The target was an IraD/Gp25-like domain-containing protein.

Target sequence: MSEEFLGTGWSFPVDTDHRGDVAASSAETDIRESIRIILGTAKGERLMRPEFGCDIHKHLFSAANPATLNMIERSVQEALVRWEPRIDIESVDARTDDQQPNKVLIEIDYHVRTTNSLSNMVYPFYLTEGDG

Starting minibinder: QETEEEIFRRFWKRLLEAVEEYERKAEEWNKLSNKSKEEYEKIFKEFLKKQAEIFEELEKELKEARERLANQ

Folding the sequences together gives this model.
């Protein structure tokens, strides 16, 4: 019971599945909020579940090179596969913004298992190391 | 008395609010013409502290709720 609340039941869709005209959009809103929480939450600090969250924050002080972008993509996929069971990840693509190289745009393509609908989300992540 | 579900729902809202505040501050930092690494570290450390407080409070409240049920 308690072990599953972080793994399966973080978003309690009590109010989202009852919306008749946009039930998919209500579930989508809850899922998007969950994704933001999972990616925003840093692992391993003083949490009761030190594994919950995402490893992307360990890259805050790294340069925006291909190796770092690849590690960001892997961290995001691993976190969402582990902590957001309502979706299947189709792809995660991390790229720098053309005008702001410290801004990483993380594009997540996924589908919602219950509705089989395809969705897309872009999550911005800022690196503090400029090239100078 | 709150159920475990009600406790989680309340803390889920608190955690989302903390993440939204962090996202807003990070975006505001990124818009500065003279972006300071030290200022971002401060924003991030404040967020980590808030996040840890929320989870510690959640754990405490869940433990207390379970103890109340066990004593009935």
């Amino acid at each position: 019971m308690s072990e599953e609340f972080l793994g399966t039941g973080w978003s309690f869709p009590v109010d989202t599945d009852h919306r008749g005209d946009v039930a998919a959009s209500s579930a989508e809103t809850d899922i998007r909020e969950s994704i933001r929480i999972i990616l925003g939450t840093a692992k391993g600090e003083r949490l009761m579940r030190p594994e919950f969250g995402c490893d992307i924050h360990k890259h805050l002080f790294s340069a925006a090179n291909p190796a770092t972008l690849n590690m960001i993509e892997r961290s995001v996929q691993e976190a969402l596969v582990r902590w957001e069971p309502r979706i299947d990840i189709e792809s995660v693509d991390a790229r720098t913004d053309d005008q702001q190289p410290n801004k990483v745009l993380i594009e997540i393509d996924y589908h919602v298992r219950t509705t089989n609908s395809l969705s897309n989300m872009v999550y911005p992540f800022y690196l503090t190391e400029g090239d100078g | 008395q709150e159920t475990e579900e009600e406790i989680f729902r309340r803390f889920w809202k608190r955690l989302l609010e903390a993440v939204e505040e962090y996202e807003r501050k990070a975006e505001e930092w990124n818009k500065l013409s003279n972006k300071s690494k030290e200022e971002y570290e401060k924003i991030f450390k404040e967020f980590l502290k808030k996040q840890a407080e929320i989870f510690e409070e959640l754990e405490k409240e869940l433990k207390e709720a379970r103890e109340r049920l066990a004593n009935q």

Every structure and outcome here reflects how a computer model saw the interface, and none was measured in a lab.

The first candidate changed the binder's first helix with W12R, replacing a tryptophan that rested on the target's Ser34 and Ile37. This sequence was predicted to bind more loosely, so the starting design remained the current lead. Arg12 formed salt bridges with the target's Asp30 and Glu33 but sat near its positive Arg86. In this setting, the new pairings apparently did not repay the lost ring packing.

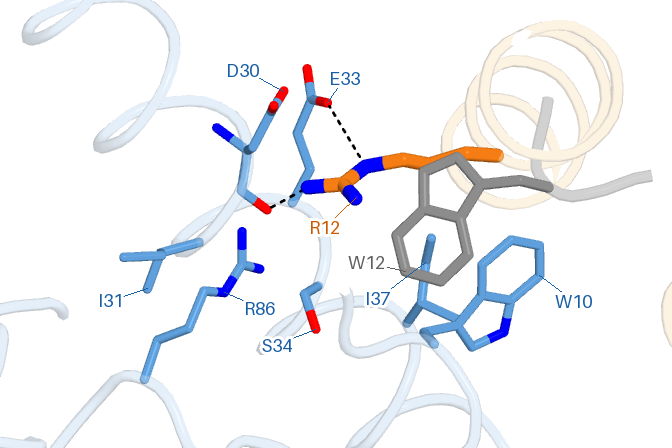
W12R near the target's Asp30, Glu33, Ile37 and Arg86, with the old side chain gray, the new one orange and target residues blue. These views use one predicted model apiece and draw its polar contacts as dashes; a bond that most other predictions lack is treated as absent in the text.

Further along that helix, N30S replaced an asparagine that hydrogen-bonded to the target's Gln100 and Asn102 and leaned on Tyr126. The swap gave a stronger predicted binder, which became the current lead. Serine kept the Gln100 and Tyr126 contacts, and the binder's Glu27 also bonded to Gln100. The smaller side chain may have made room, though that is a tentative explanation.

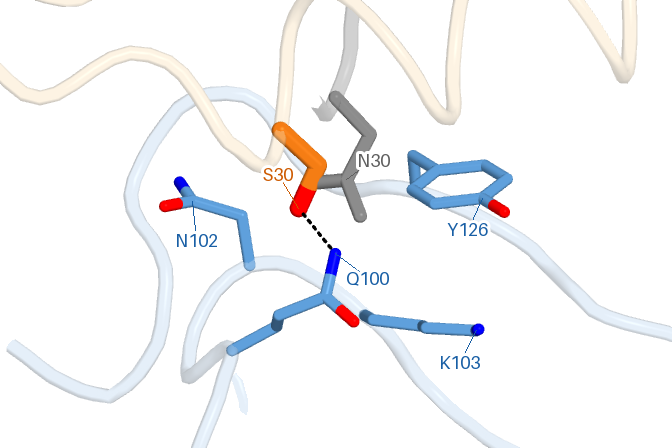
N30S beside the target's Gln100, Asn102 and Tyr126.

Y40W and L62N came together in the second helix. The binder's Tyr40 lay against the target's Leu60, Tyr126 and Thr128 and hydrogen-bonded to Tyr126's backbone, while its own Leu62 had no lasting target contact. The variant was predicted to bind worse. Tryptophan kept the packing without the bond, and Asn62 stayed off the target. Either a bulkier ring or a polar residue unsettling the binder's fold could have been responsible.

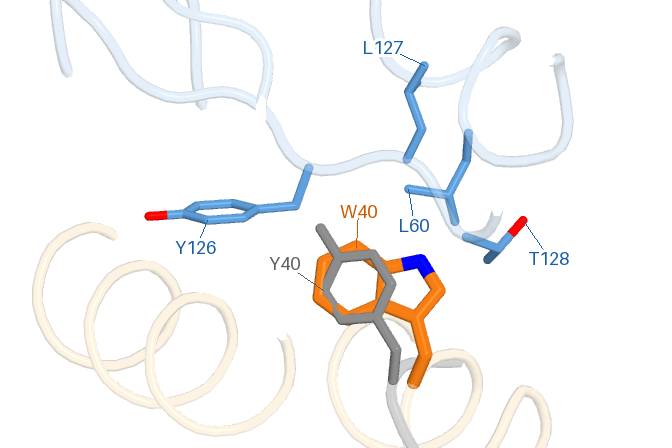
Y40W among the target's Leu60, Tyr126 and Thr128.

L16E put a charge in the first helix, where leucine had nestled against the target's Glu33 and Ile37. It weakened predicted binding drastically. The model could no longer place the binder reliably, probably because a carboxylate suits neither greasy isoleucine nor another acid.

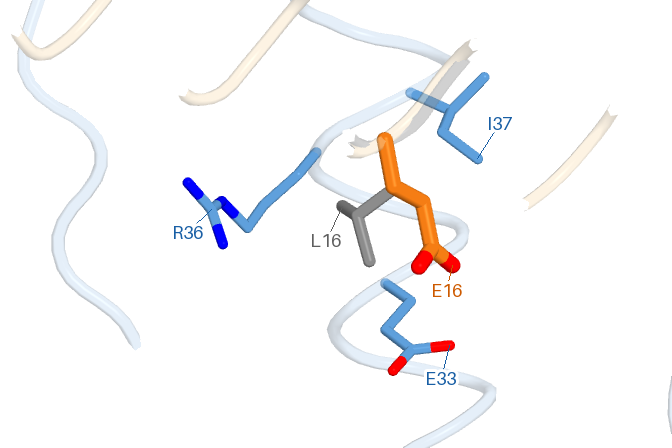
L16E laid onto the earlier design's pose, near the target's Glu33 and Ile37.

Y40L returned to the binder tyrosine that touched the target's Leu60, Tyr126 and Thr128. This sequence bound more tightly in the prediction and took over as the current lead. Leucine reached the same residues without the backbone hydrogen bond, suggesting that a compact hydrophobic fit mattered more here.

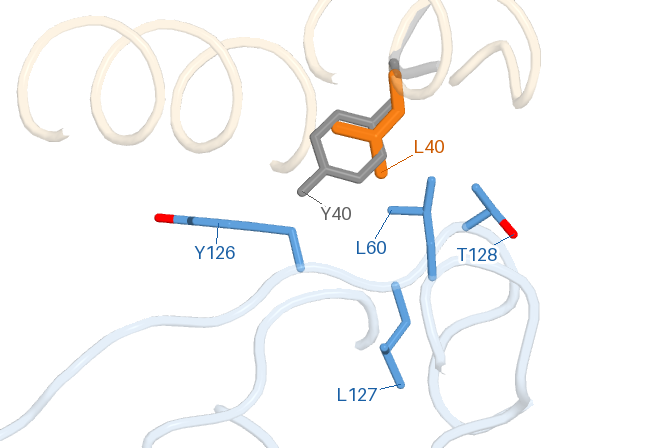
Y40L against the target's Leu60, Tyr126 and Thr128.

E23L removed a first-helix glutamate that formed a salt bridge with the target's Arg36 and touched Pro124. The binder ended up stronger in the model, and the change was kept. Leu23 settled onto the target's Tyr123 and Pro124, while the binder's Val19 gained contact with the target's Gly40. Covering those rings was probably worth more than the charge pair.

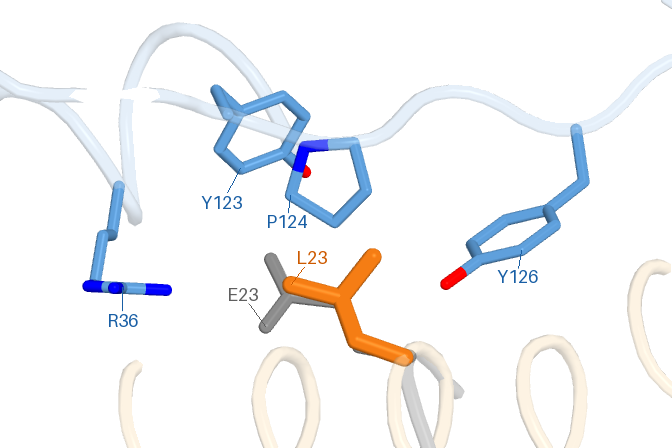
E23L near the target's Arg36, Tyr123 and Pro124.

E41M altered a second-helix glutamate lying against the target's Phe61. The variant was predicted to bind about as well, so the current lead stood. Methionine touched the same ring, and its greasier character brought no evident benefit.

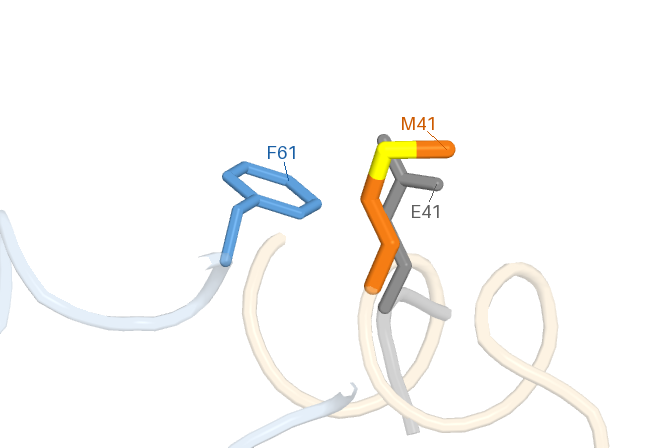
E41M next to the target's Phe61.

F8I trimmed a first-helix phenylalanine that contacted the target's Phe5, Trp10, Ser11 and Phe12. It left modelled binding essentially unchanged and was not adopted. Isoleucine retained only the Trp10 contact, so the ring's wider reach seemed dispensable.

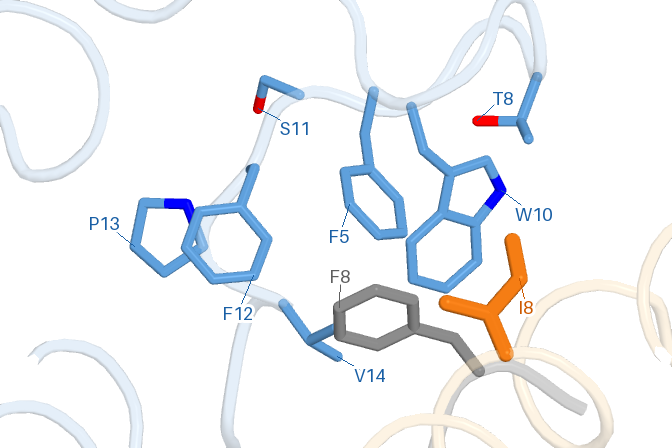
F8I near the target's Phe5, Trp10 and Phe12.

E59F replaced a second-helix glutamate that touched the target's Leu6 and Met48. The sequence was predicted to bind with similar tightness and was set aside. Phe59 found no consistent partner, suggesting that the old contacts had contributed little.

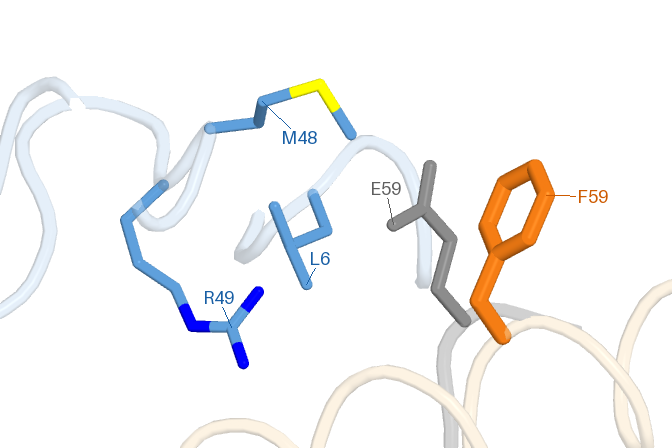
E59F with the target's Leu6, Met48 and Arg49.

V19T added a hydroxyl in the first helix, where valine sat over the target's Gly40. The binder ended up level with the current lead in predicted strength, and valine stayed. Threonine only grazed the target's Arg36, Gly40 and Tyr123, but its similar shape may have made it tolerable.

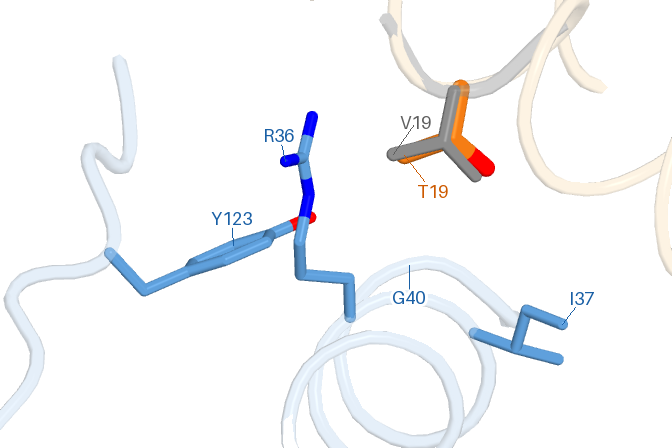
V19T near the target's Arg36, Gly40 and Tyr123.

L23I reshaped the binder leucine resting on the target's Tyr123 and Pro124. This variant was expected to bind about as well, and leucine was retained. Isoleucine covered both residues, so the patch seemed to care more about hydrophobicity than branching.

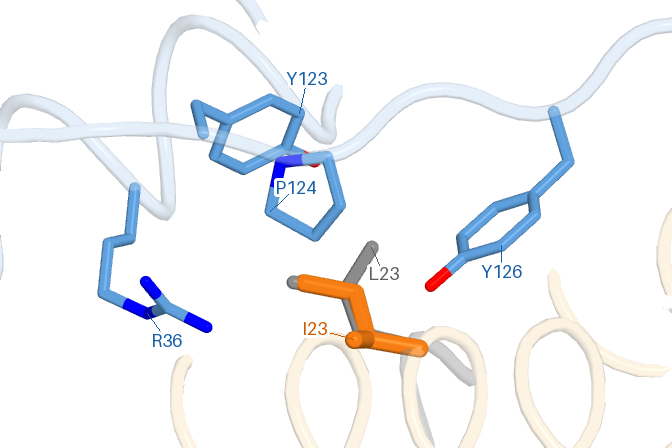
L23I against the target's Tyr123 and Pro124.

The next candidate combined W12R with L58Y. By then the binder's Trp12 touched the target's Trp10, Phe12, Ser34 and Ile37 and hydrogen-bonded to Glu33, while Leu58, in the binder's second helix, touched the target's Phe5. Together the changes strengthened predicted binding, and both entered the current lead.

Arg12 paired with the target's Asp30 and Glu33, bonded to Asp30's backbone and lay along Ile37, though still near Arg86. Tyr58 merely brushed the target's Arg49. Because W12R alone had fared worse in the starting design, the gain may have depended on L58Y or the intervening changes, and neither substitution could take sole credit.

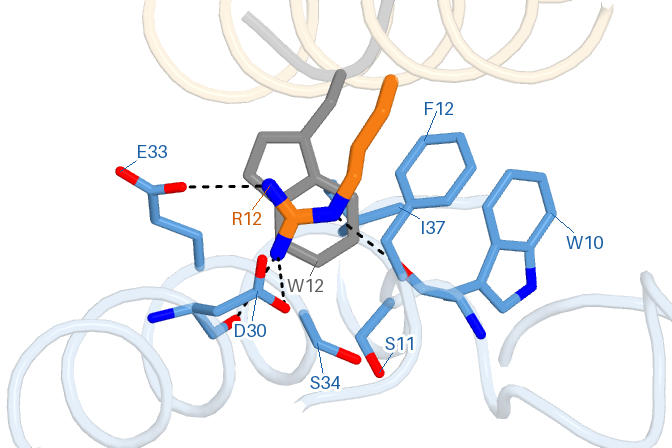
W12R near the target's Asp30, Glu33 and Ile37.

F55M removed a second-helix ring that fitted among the target's Thr41, Arg46, Met48, Arg49 and Phe52. The sequence bound more loosely in the model and was dropped. Methionine made only faint contact with Arg49 and Phe52, probably because a slim, flexible chain could not fill the space as the ring had.

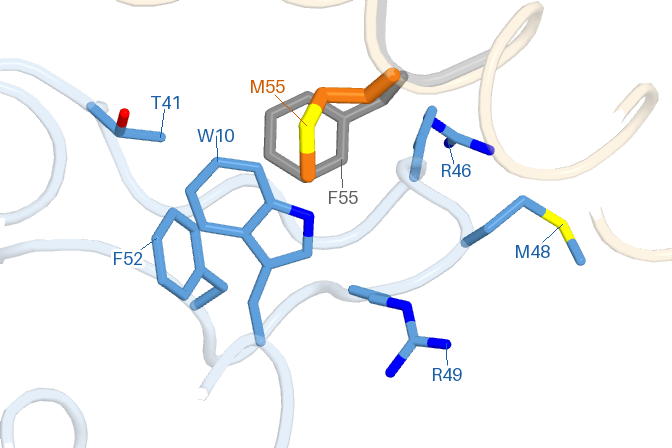
F55M among the target's Thr41, Arg46, Met48, Arg49 and Phe52.

A turn away, Q51H replaced a glutamine that hydrogen-bonded to the backbone of the target's Gly40 and Ala42 and rested on Thr41. The swap produced a weaker predicted binder. Histidine bonded to Thr41 but lost the backbone bonds, which likely needed the reach and geometry of glutamine's amide.

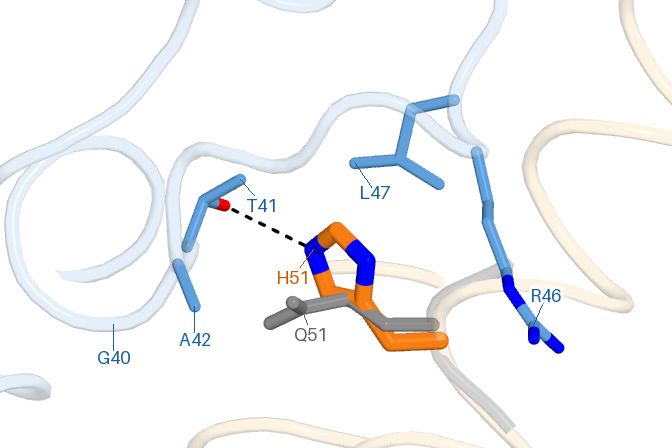
Q51H beside the target's Gly40, Thr41 and Ala42.

F8Y and R12E were tried together. The binder's Phe8 now leaned on the target's Phe12, and its Arg12 paired with the target's Asp30 and Glu33. The variant was predicted to bind worse. Tyr8 only skimmed the target's Trp10, while Glu12 placed a negative charge beside those same acids. Repulsion was a plausible cause, although the tyrosine may have contributed.

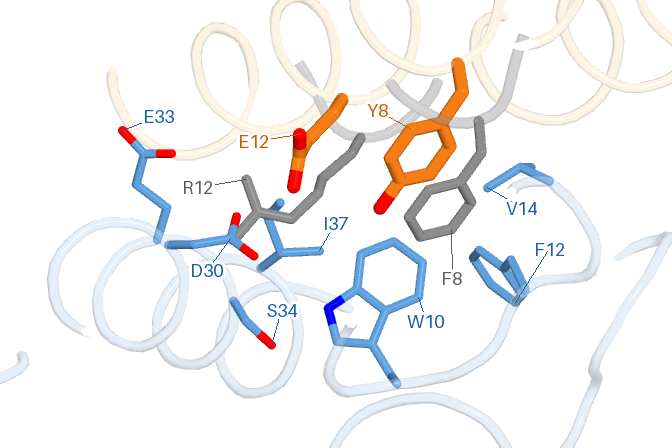
R12E and F8Y near the target's Trp10, Phe12, Asp30 and Glu33.

F11Y added a hydroxyl to a first-helix phenylalanine with no persistent target contact. It weakened predicted binding. Tyr11 did not engage the target either, so its own contacts offered no explanation. The binder's Phe55 lost touch with the target's Met48 and Arg49, hinting at an indirect shift.

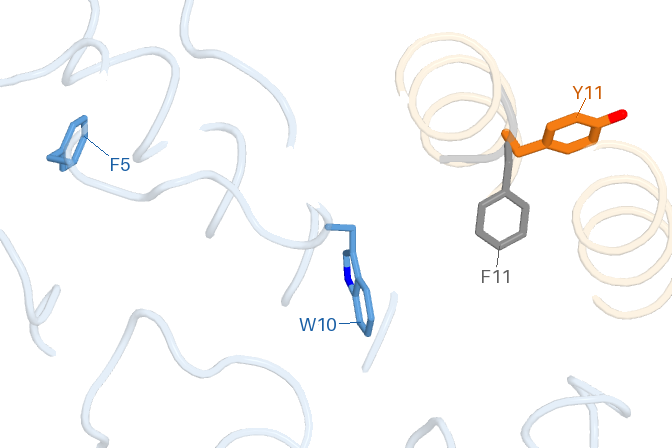
F11Y with the target's Phe5 and Trp10.

E41L revisited the binder glutamate beside the target's Phe61. The sequence had much the same predicted affinity, and glutamate stayed. Leucine, like methionine before it, kept the contact without any apparent advantage.

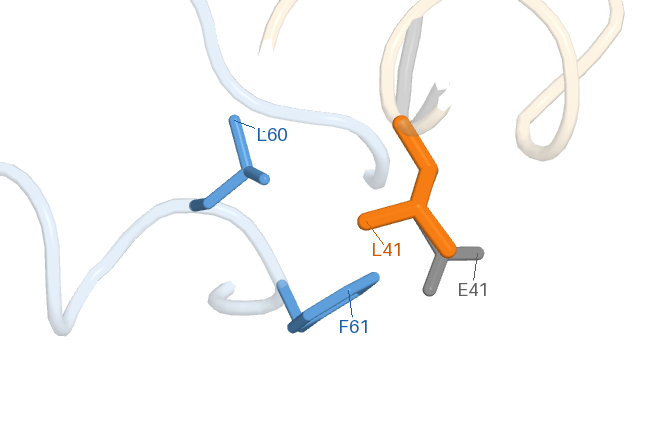
E41L near the target's Leu60 and Phe61.

S30N restored asparagine where the binder's serine bonded to the target's Gln100 and touched Tyr126. The result was modelled to bind just like the current lead, which kept its serine. Asparagine preserved both contacts, while the binder's Glu27 lost its bond to Gln100. Serine's earlier advantage therefore seemed to depend on the surrounding design.

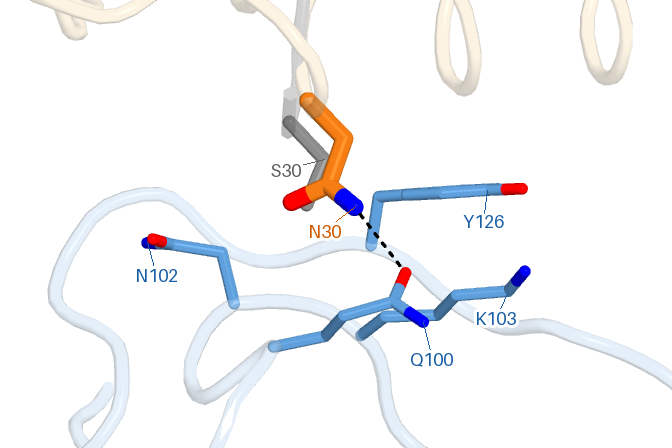
S30N beside the target's Gln100 and Tyr126.

R9E and F11H changed the first helix, where Arg9 lay against the target's Phe12 and the binder's Phe11 made no regular target contact. This variant was predicted to bind worse and was discarded. Glu9 hardly reached the target's Phe12, His11 hardly reached its Trp10, and the binder's Phe8 also slipped off Phe12. Looser packing there may have explained the result, but the changes could not be separated.

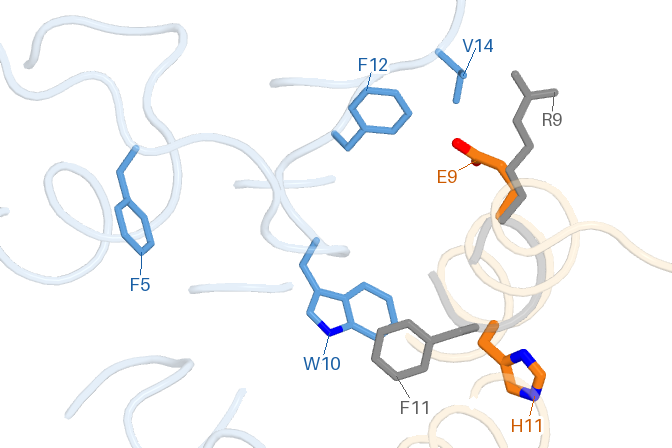
R9E and F11H near the target's Trp10 and Phe12.

The best design overall carried W12R, E23L, N30S, Y40L and L58Y. It was predicted to bind far better than the starting design, with a confidently modelled interface.

Final sequence: QETEEEIFRRFRKRLLEAVEEYLRKAEEWSKLSNKSKEELEKIFKEFLKKQAEIFEEYEKELKEARERLANQ

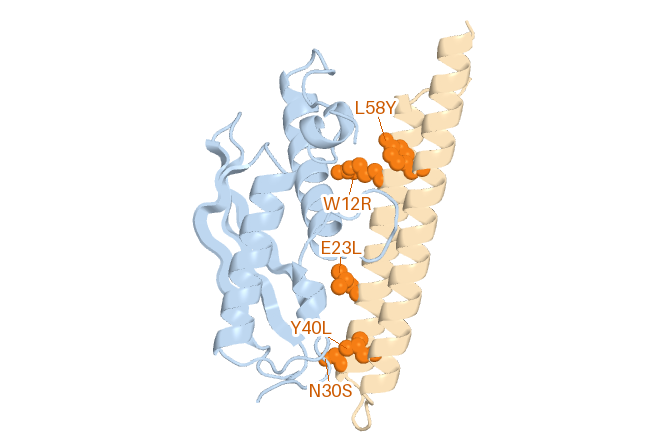
The whole final complex, with the target pale blue, the binder pale orange and side chains that differ from the start as orange spheres.

The predictions favored well-fitted hydrophobic side chains along both binder helices. These were leucine at position 16 against the target's Ile37, leucine or isoleucine at 23 over its Tyr123 and Pro124, leucine at 40 between its Leu60 and Tyr126, and phenylalanine at 55 beside its Met48 and Phe52.

Among polar residues, they favored glutamine at binder position 51 to reach the target's backbone, and serine or, in the later design, asparagine at 30 to meet its Gln100. Arginine at 12 complemented the target's Asp30 and Glu33, but came out ahead only alongside other changes.

Above all, the predictions argued against an acid at binder position 16. They also disfavored methionine at 55, histidine at 51, tyrosine at 11 and, less certainly because it was never tried alone, an acid at 12. Extra hydrophobicity at 41 or 59 brought no predicted gain.